The target is bS6, a protein of the small subunit of the bacterial ribosome. The binding site lies mainly on its β-strands and neighboring loops, and the binder is a 67-residue helical miniprotein that meets it with its first and third helices.

Target sequence: MQNSSYEVVFIVKPDAAEETLKGILQKVRDTIGGLKGEVAGADEWGKRQFAYLIRNYQDGYYFLVTFSGAPSVPKEVERTLRLNENVLRYQTVRIIREKSAAATRESQEVKSV

Starting binder: QSEEEIEEENMERARELMEEMQEKAFELDEEGVYELMERISKEFPDESFFAKMFSERYIERYILERQ

Predicted complex (target, then binder):
Amino acid sequence: MQNSSYEVVFIVKPDAAEETLKGILQKVRDTIGGLKGEVAGADEWGKRQFAYLIRNYQDGYYFLVTFSGAPSVPKEVERTLRLNENVLRYQTVRIIREKSAAATRESQEVKSV
Amino acid sequence: QSEEEIEEENMERARELMEEMQEKAFELDEEGVYELMERISKEFPDESFFAKMFSERYIERYILERQ
Repeated sequence: MQNSSYEVVFIVKPDAAEETLKGILQKVRDTIGGLKGEVAGADEWGKRQFAYLIRNYQDGYYFLVTFSGAPSVPKEVERTLRLNENVLRYQTVRIIREKSAAATRESQEVKSV
Repeated sequence: QSEEEIEEENMERARELMEEMQEKAFELDEEGVYELMERISKEFPDESFFAKMFSERYIERYILERQ
């Protein structure tokens, strides 16, 4: 069974307490690890306004988690997020084209010299 | 077809188009990325926030950082 890389973005209610935000993120990490996946990064992108109301909210906290694992991992992550009433929306995409980060960073560093 | 089945189908179809954005960005086709973003936003309004965010992310990652 081959592992793939994924990105999940989820949006949390703007009035959720900091402890709730940390708990949701930790649950996502635990879900990935429990299925033998690996978290590559977790970013808090802060509060962002919506183009229209989502469940009567004007904004929400955005989170990005990058991870790898078997196809069951993103499915279980989405189930975890779906069951949390503080999560307004979520979406997962598979990383189809690995960014050539090493080549890109080397090229940027060379050009800046 | 239940409302839940329609919602799940819409999420999956939008996800497929968002994944196509990656290919467009990798091919340096910025216009194609925006076209897919607009298509998702029109056909799947509940996914519009993600379409916009992933479009910006893919343009930054695959187009701007490579120039």

Every structure and binding outcome here comes from computation, not measurement. Each trial is compared with the working design, the best so far, which at first is the starting binder. Changed residues always belong to the binder, and the residues they touch belong to the target.

## Trial 1: F49L/F50W

Binder F49 rests against the target's F50 and A51, while binder F50 sits among V9, I11, R89, Y90 and Q91. The variant is predicted to bind far more weakly, and has no reliable pose. Tryptophan may be too bulky for that enclosed spot, though F49L could contribute.

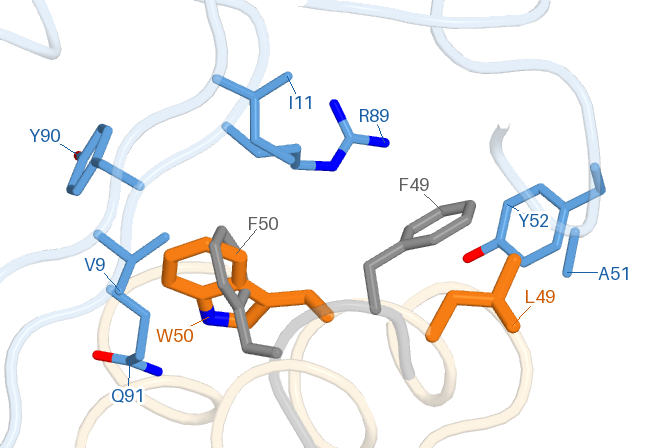
F50W and F49L overlaid on the starting pose near target V9, I11, A51 and R89, with old side chains gray, new ones orange and target residues blue. In every panel, a dashed line is a polar contact in that particular model; the description keeps to bonds found in a majority of the models.

## Trial 2: R15W/F49M/E65N

R15 forms a salt bridge with E78, hydrogen-bonds to Q91 and lies against T92 and V93. F49 touches the target's F50 and A51, and E65 pairs with K99. Together the changes are predicted to impair binding severely. No dependable complex emerges, perhaps because both salt bridges are removed at once.

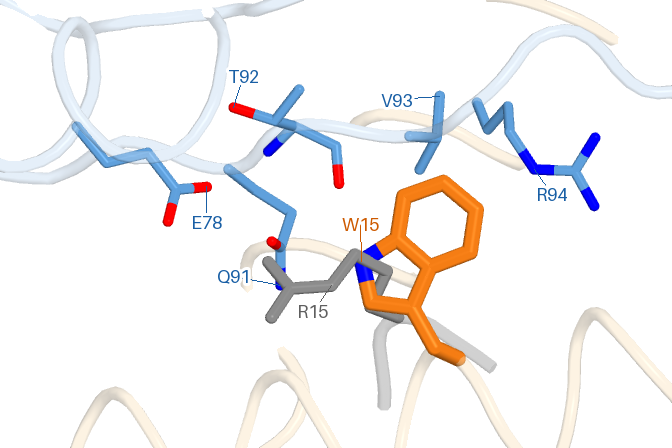
R15W overlaid on the starting pose beside target E78, Q91 and V93.

## Trial 3: R15L/M18L/E19R

R15 reaches E78 and Q91, M18 covers Q91 and V93, and E19 lies along V93, R94 and I96, bonding to the R94 backbone. The predicted effect is strongly deleterious, and the binder's placement becomes uncertain. Leucine cannot make arginine's polar contacts, and R19 would put a positive charge beside the target's R94.

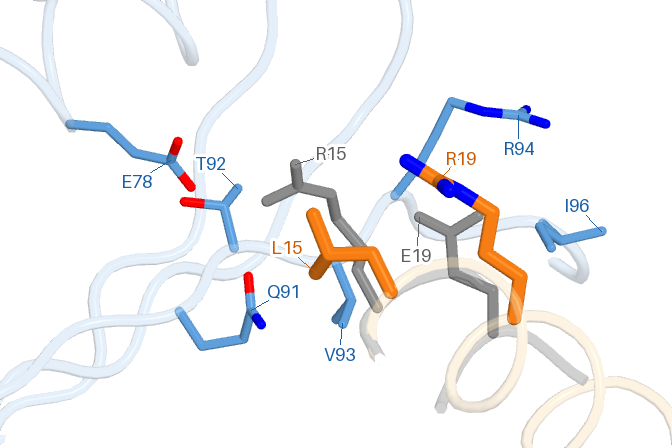
R15L and E19R overlaid on the starting pose near target E78, Q91 and R94.

## Trial 4: E23G/F26L/E65D

E23 forms a salt bridge with R97, F26 leans on the same arginine, and E65 pairs with K99. Predicted binding is much weaker, with no trustworthy pose. Glycine removes a charge and tends to loosen helices, but its effect cannot be separated from the others.

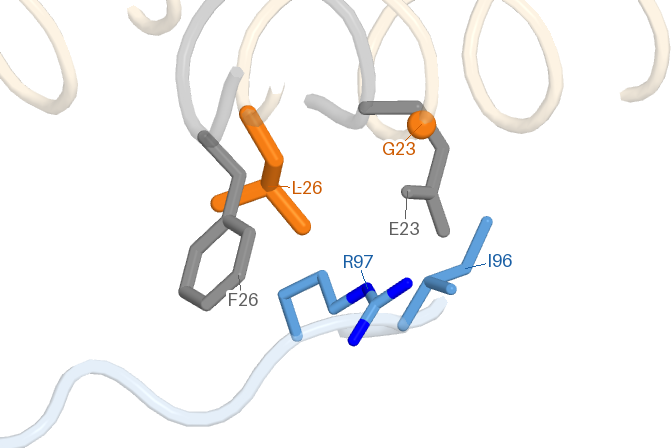
F26L and E23G overlaid on the starting pose by target I96 and R97.

## Trial 5: R15H/Q67G

R15 links E78 to the strand around Q91, whereas the terminal Q67 has no lasting contact. This pair is predicted to impair binding greatly and yields no convincing pose. R15H is the likelier cause, since histidine is shorter than arginine and mostly uncharged.

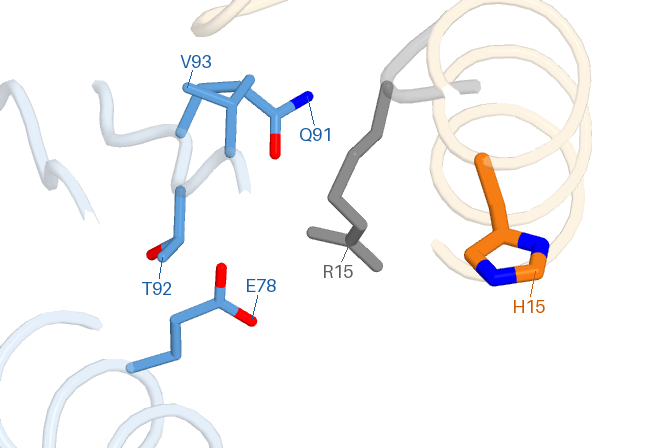
R15H overlaid on the starting pose near target E78, Q91 and T92.

## Trial 6: E47L/R61A

E47 hydrogen-bonds to Q91, and R61 pairs with E7 and brushes K99. The variant is predicted to bind more weakly. L47 only grazes Q91, A61 loses contact, and binder R15 also lets go of Q91. The lost bonds to that glutamine may explain the decline.

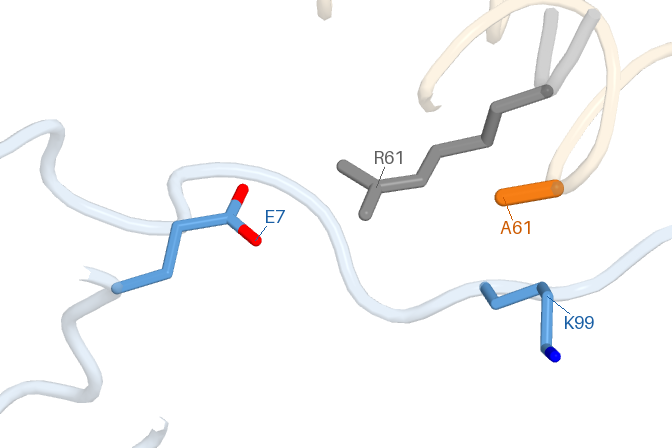
R61A with target E7 and K99.

## Trial 7: Y58R/R66E

Y58 skims E7 and V93, and R66 has no stable partner. The changes are predicted to be neutral, so neither is kept. R58 gains a salt bridge with E7, while E66 stays unengaged. The bridge may add little because binder R57 and R61 already pair with that glutamate.

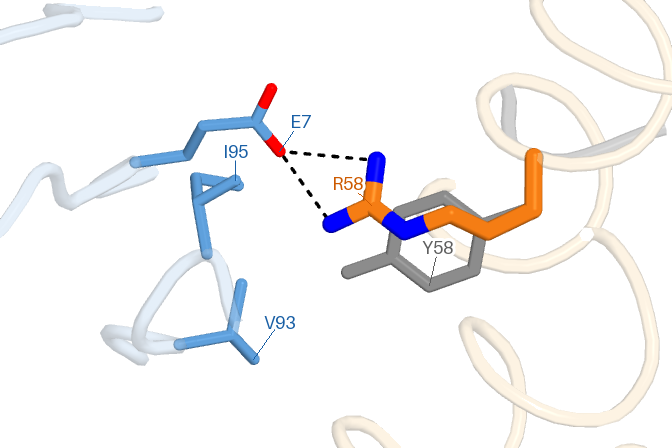
Y58R near target E7, V93 and I95.

## Trial 8: Q22V/F54I

Q22 hydrogen-bonds to the backbone of R94 and I96, and F54 covers V9 and V93. Binding is predicted to weaken sharply, leaving the pose in doubt. Valine cannot make those bonds, isoleucine lacks the ring's reach, and both are β-branched, a shape less suited to helices.

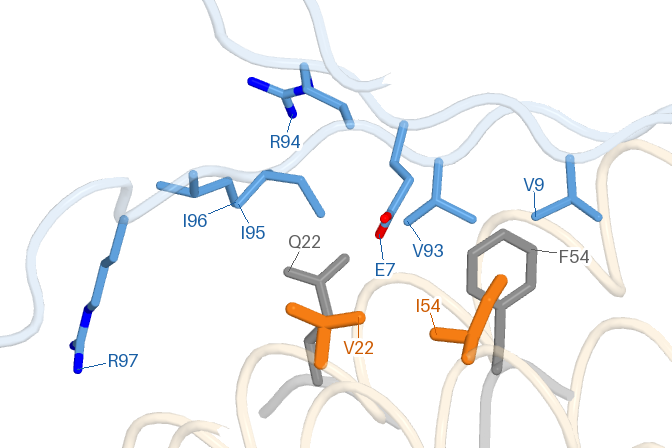
Q22V and F54I with target V9, V93, R94 and I96.

## Trial 9: E47N/F49Y/R57K

E47 bonds to Q91, F49 meets the target's F50 and A51, and R57 forms a salt bridge with E7. The combination is predicted to be highly deleterious. These are chemically modest swaps, and without a credible pose the cause is unclear.

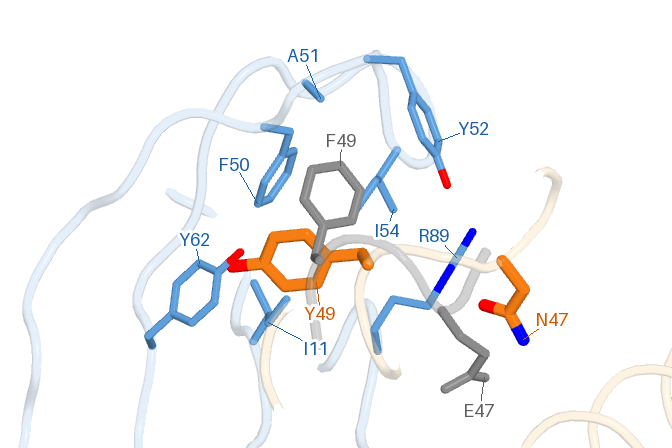
F49Y and E47N overlaid on the starting pose near target I11, F50, Y52 and R89.

## Trial 10: F26Q/R57Y

F26 lies against R97, and R57 pairs with E7. Predicted binding is about the same, and the working design stands. Q26 bonds to the I96 backbone and touches E98, while Y57 hydrogen-bonds to E7 and rests on W45 and L64. These gains may just offset the lost salt bridge and binder E19's lost backbone bond.

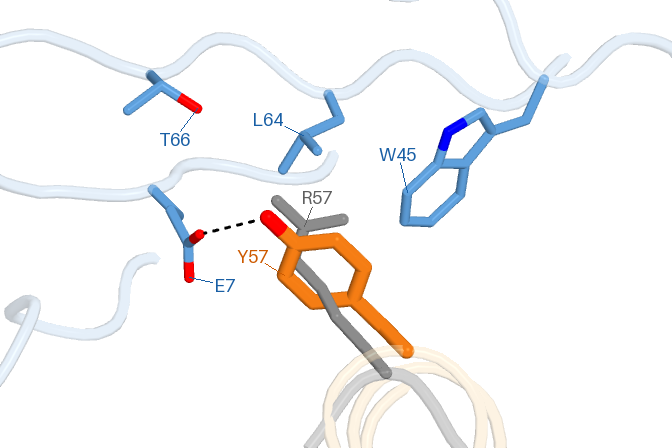
R57Y among target E7, W45 and L64.

## Trial 11: E23K/F26V/E47D

E23 and F26 both contact R97, and E47 bonds to Q91. The set is predicted to leave binding essentially unchanged and is not adopted. K23 hardly reaches I96, but V26 nestles against I96, A101 and T104, and D47 pairs with R89. Binder R15 loses its links to E78 and Q91, so this looks like an exchange of comparable contacts.

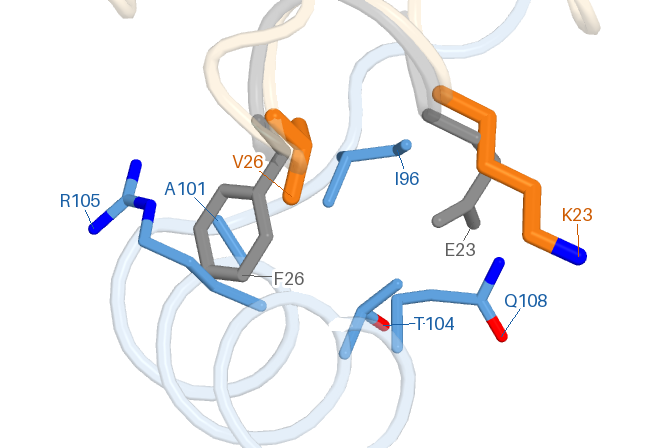
F26V and E23K near target I96, A101, T104 and R105, with the old binder overlaid on the new pose.

## Trial 12: E19P/S48I/F50M

E19 bonds to the R94 backbone, S48 has no regular partner, and binder F50 fills the space by V9 and I11. The variant is predicted to bind much more weakly, with no settled pose. Proline probably disrupts the first helix, and methionine gives up the flat ring at position 50.

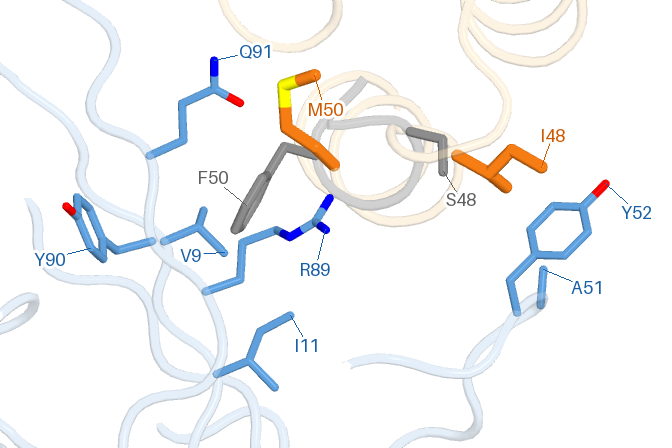
F50M and S48I near target V9, I11, Y52 and R89.

## Trial 13: F26Q/F49I

F26 leans on R97, and F49 on the target's F50 and A51. This pair is predicted to improve binding and becomes the working design. Q26 again bonds to the I96 backbone and touches E98, I49 settles against I11 and R89, and binder R66 gains a salt bridge with E98. Glutamine plausibly suits the exposed backbone and isoleucine the nonpolar I11, but neither is tested alone.

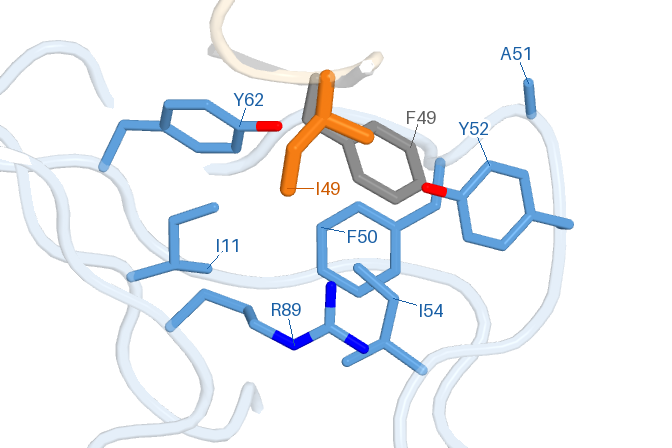
F49I among target I11, F50, Y62 and R89.

## Trial 14: E8Y/F50M/M53V

E8 is at the fringe near R82, binder F50 occupies its site by V9 and I11, and M53 spans V9 and W45. The changes are predicted to impair binding heavily. Y8 remains peripheral, M50 keeps the ring's neighbors, and V53 no longer reaches V9. Binder R15 and E47 lose their bonds to Q91, suggesting that the smaller side chains seat the binder less well.

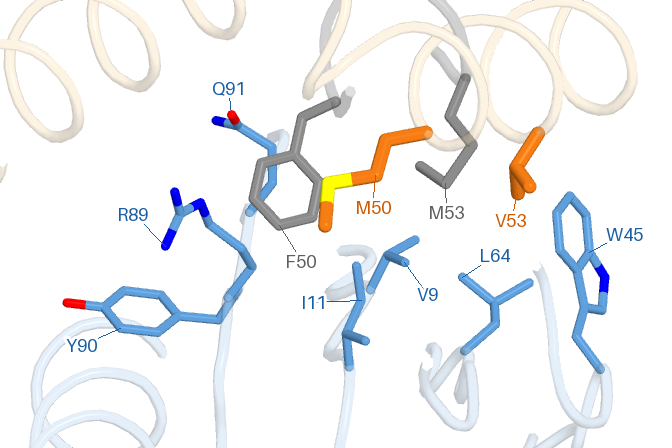
F50M and M53V with target V9, I11, W45 and Q91.

## Trial 15: A14G/R61E

A14 just brushes Q91, and R61 pairs with E7. The predicted effect is neutral, so the working design stays. Neither new residue holds a contact. The bridge from position 61 seems dispensable, which points toward E47L as the problem in trial 6.

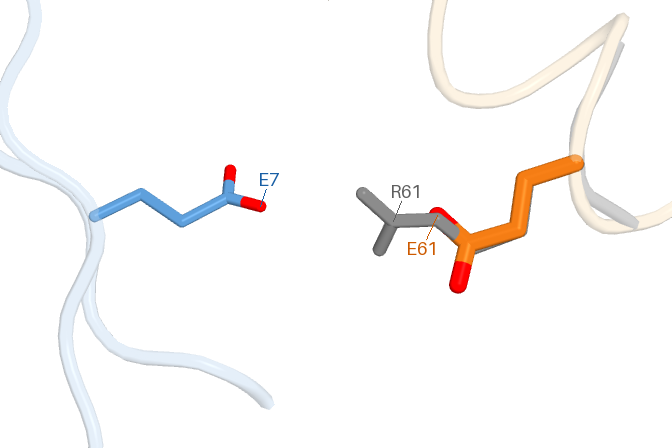
R61E with target E7.

## Trial 16: M11R/E19L/R61E

M11 lies on Y90 and bonds through its backbone to Q91. E19 touches V93 and R94, bonding to the latter's backbone, and R61 pairs with E7. The variant is predicted to bind more tightly, and all three changes carry forward. R11 keeps methionine's contacts and adds a hydrogen bond to Y90, while L19 lies against R94 and I96. Since E61 touches nothing, the gain probably comes from arginine's polar tip, leucine's nonpolar packing, or both.

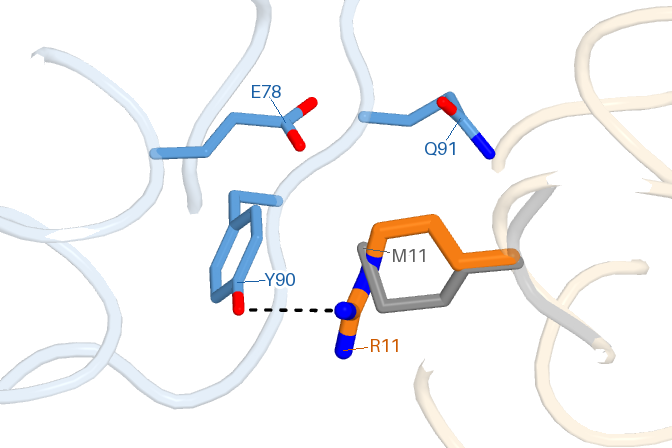
M11R near target E78, Y90 and Q91.

## Trial 17: A14L/Y62W

A14 sits at the edge of Q91, and binder Y62 rests on E98. Enlarging both is predicted to be strongly deleterious. L14 presses on Q91 and W62 moves to I95 and R97, while binder R15 and M18 lose contacts with Q91. The leucine may crowd out its neighbors.

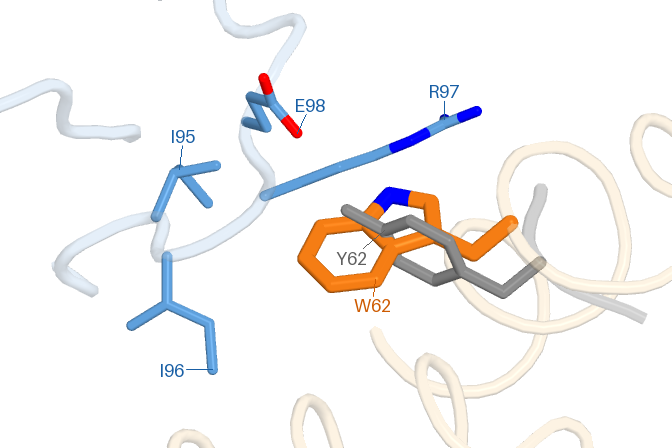
Y62W beside target I95, R97 and E98.

## Trial 18: Q26Y/F50Y

Q26 bonds to the I96 backbone and touches E98, and binder F50 lies between V9, I11 and the strand from R89 to Q91. Predicted binding becomes far weaker. Y26 trades its backbone bond for contact with R97. Y50 bonds to the Y90 backbone but leaves I11, so its hydroxyl may pull the ring out of position.

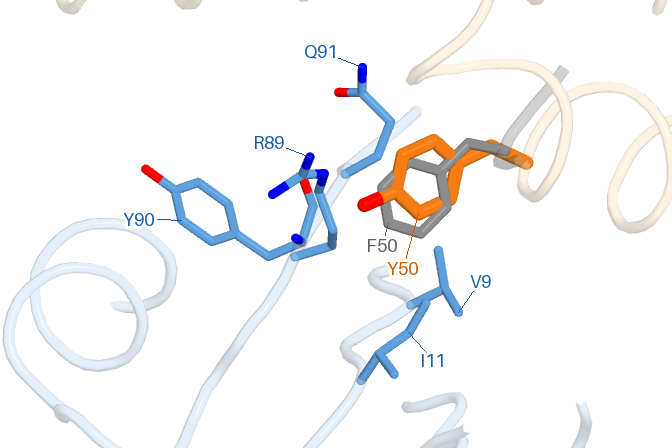
F50Y with target V9, I11 and Y90.

## Trial 19: L19I/F50I

L19 covers R94 and I96, and binder F50 is surrounded by V9, I11, R89, Y90 and Q91. The pair is predicted to impair binding markedly. The pose shifts, I19 makes only glancing contact, and binder I49 leaves I11. Although I50 keeps the same neighbors, β-branched side chains probably fit these surfaces less closely.

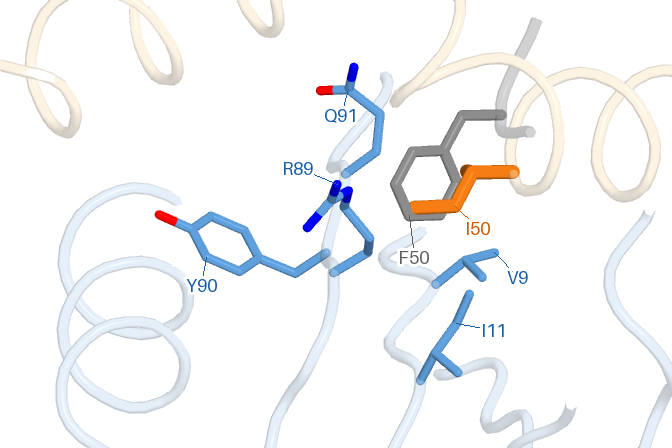
F50I with target V9, I11, R89 and Q91.

## The best design

The best design comes from trial 16 and carries M11R/E19L/F26Q/F49I/R61E. It is predicted to bind far more tightly than the start, with a confidently modelled interface.

Final sequence: QSEEEIEEENRERARELMLEMQEKAQELDEEGVYELMERISKEFPDESIFAKMFSERYIEEYILERQ

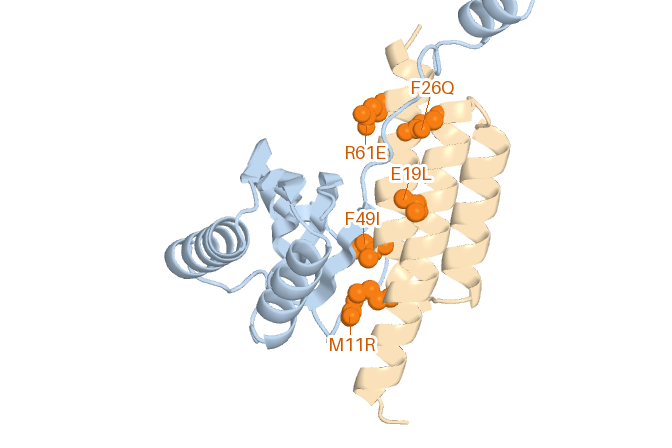
The final complex, with the target pale blue, the binder pale orange and side chains that differ from the start as orange spheres.

## What bS6 wants from a binder

The predictions favor a nonpolar core from the third helix: I49, F50, M53 and F54 on the target's V9, I11 and W45. Every variant replacing binder F50 is predicted to bind far more weakly, although each also carries other changes.

Around that core, they favor arginine at binder position 15 for the target's E78 and Q91, and an acidic residue at 47 for Q91 or R89. The best design also places R11 on the target's Y90 and L19 on R94 and I96, and uses Q22 and Q26 to hydrogen-bond to the backbone around I96. Position 57 reaches the target's E7 with arginine or tyrosine, while extra salt bridges to E7 appear to add little.

The predictions argue against proline in the first helix, bulk at binder position 14, and β-branched replacements at 19, 22, 53 and 54, with the caution that these changes were all tried in combination with others.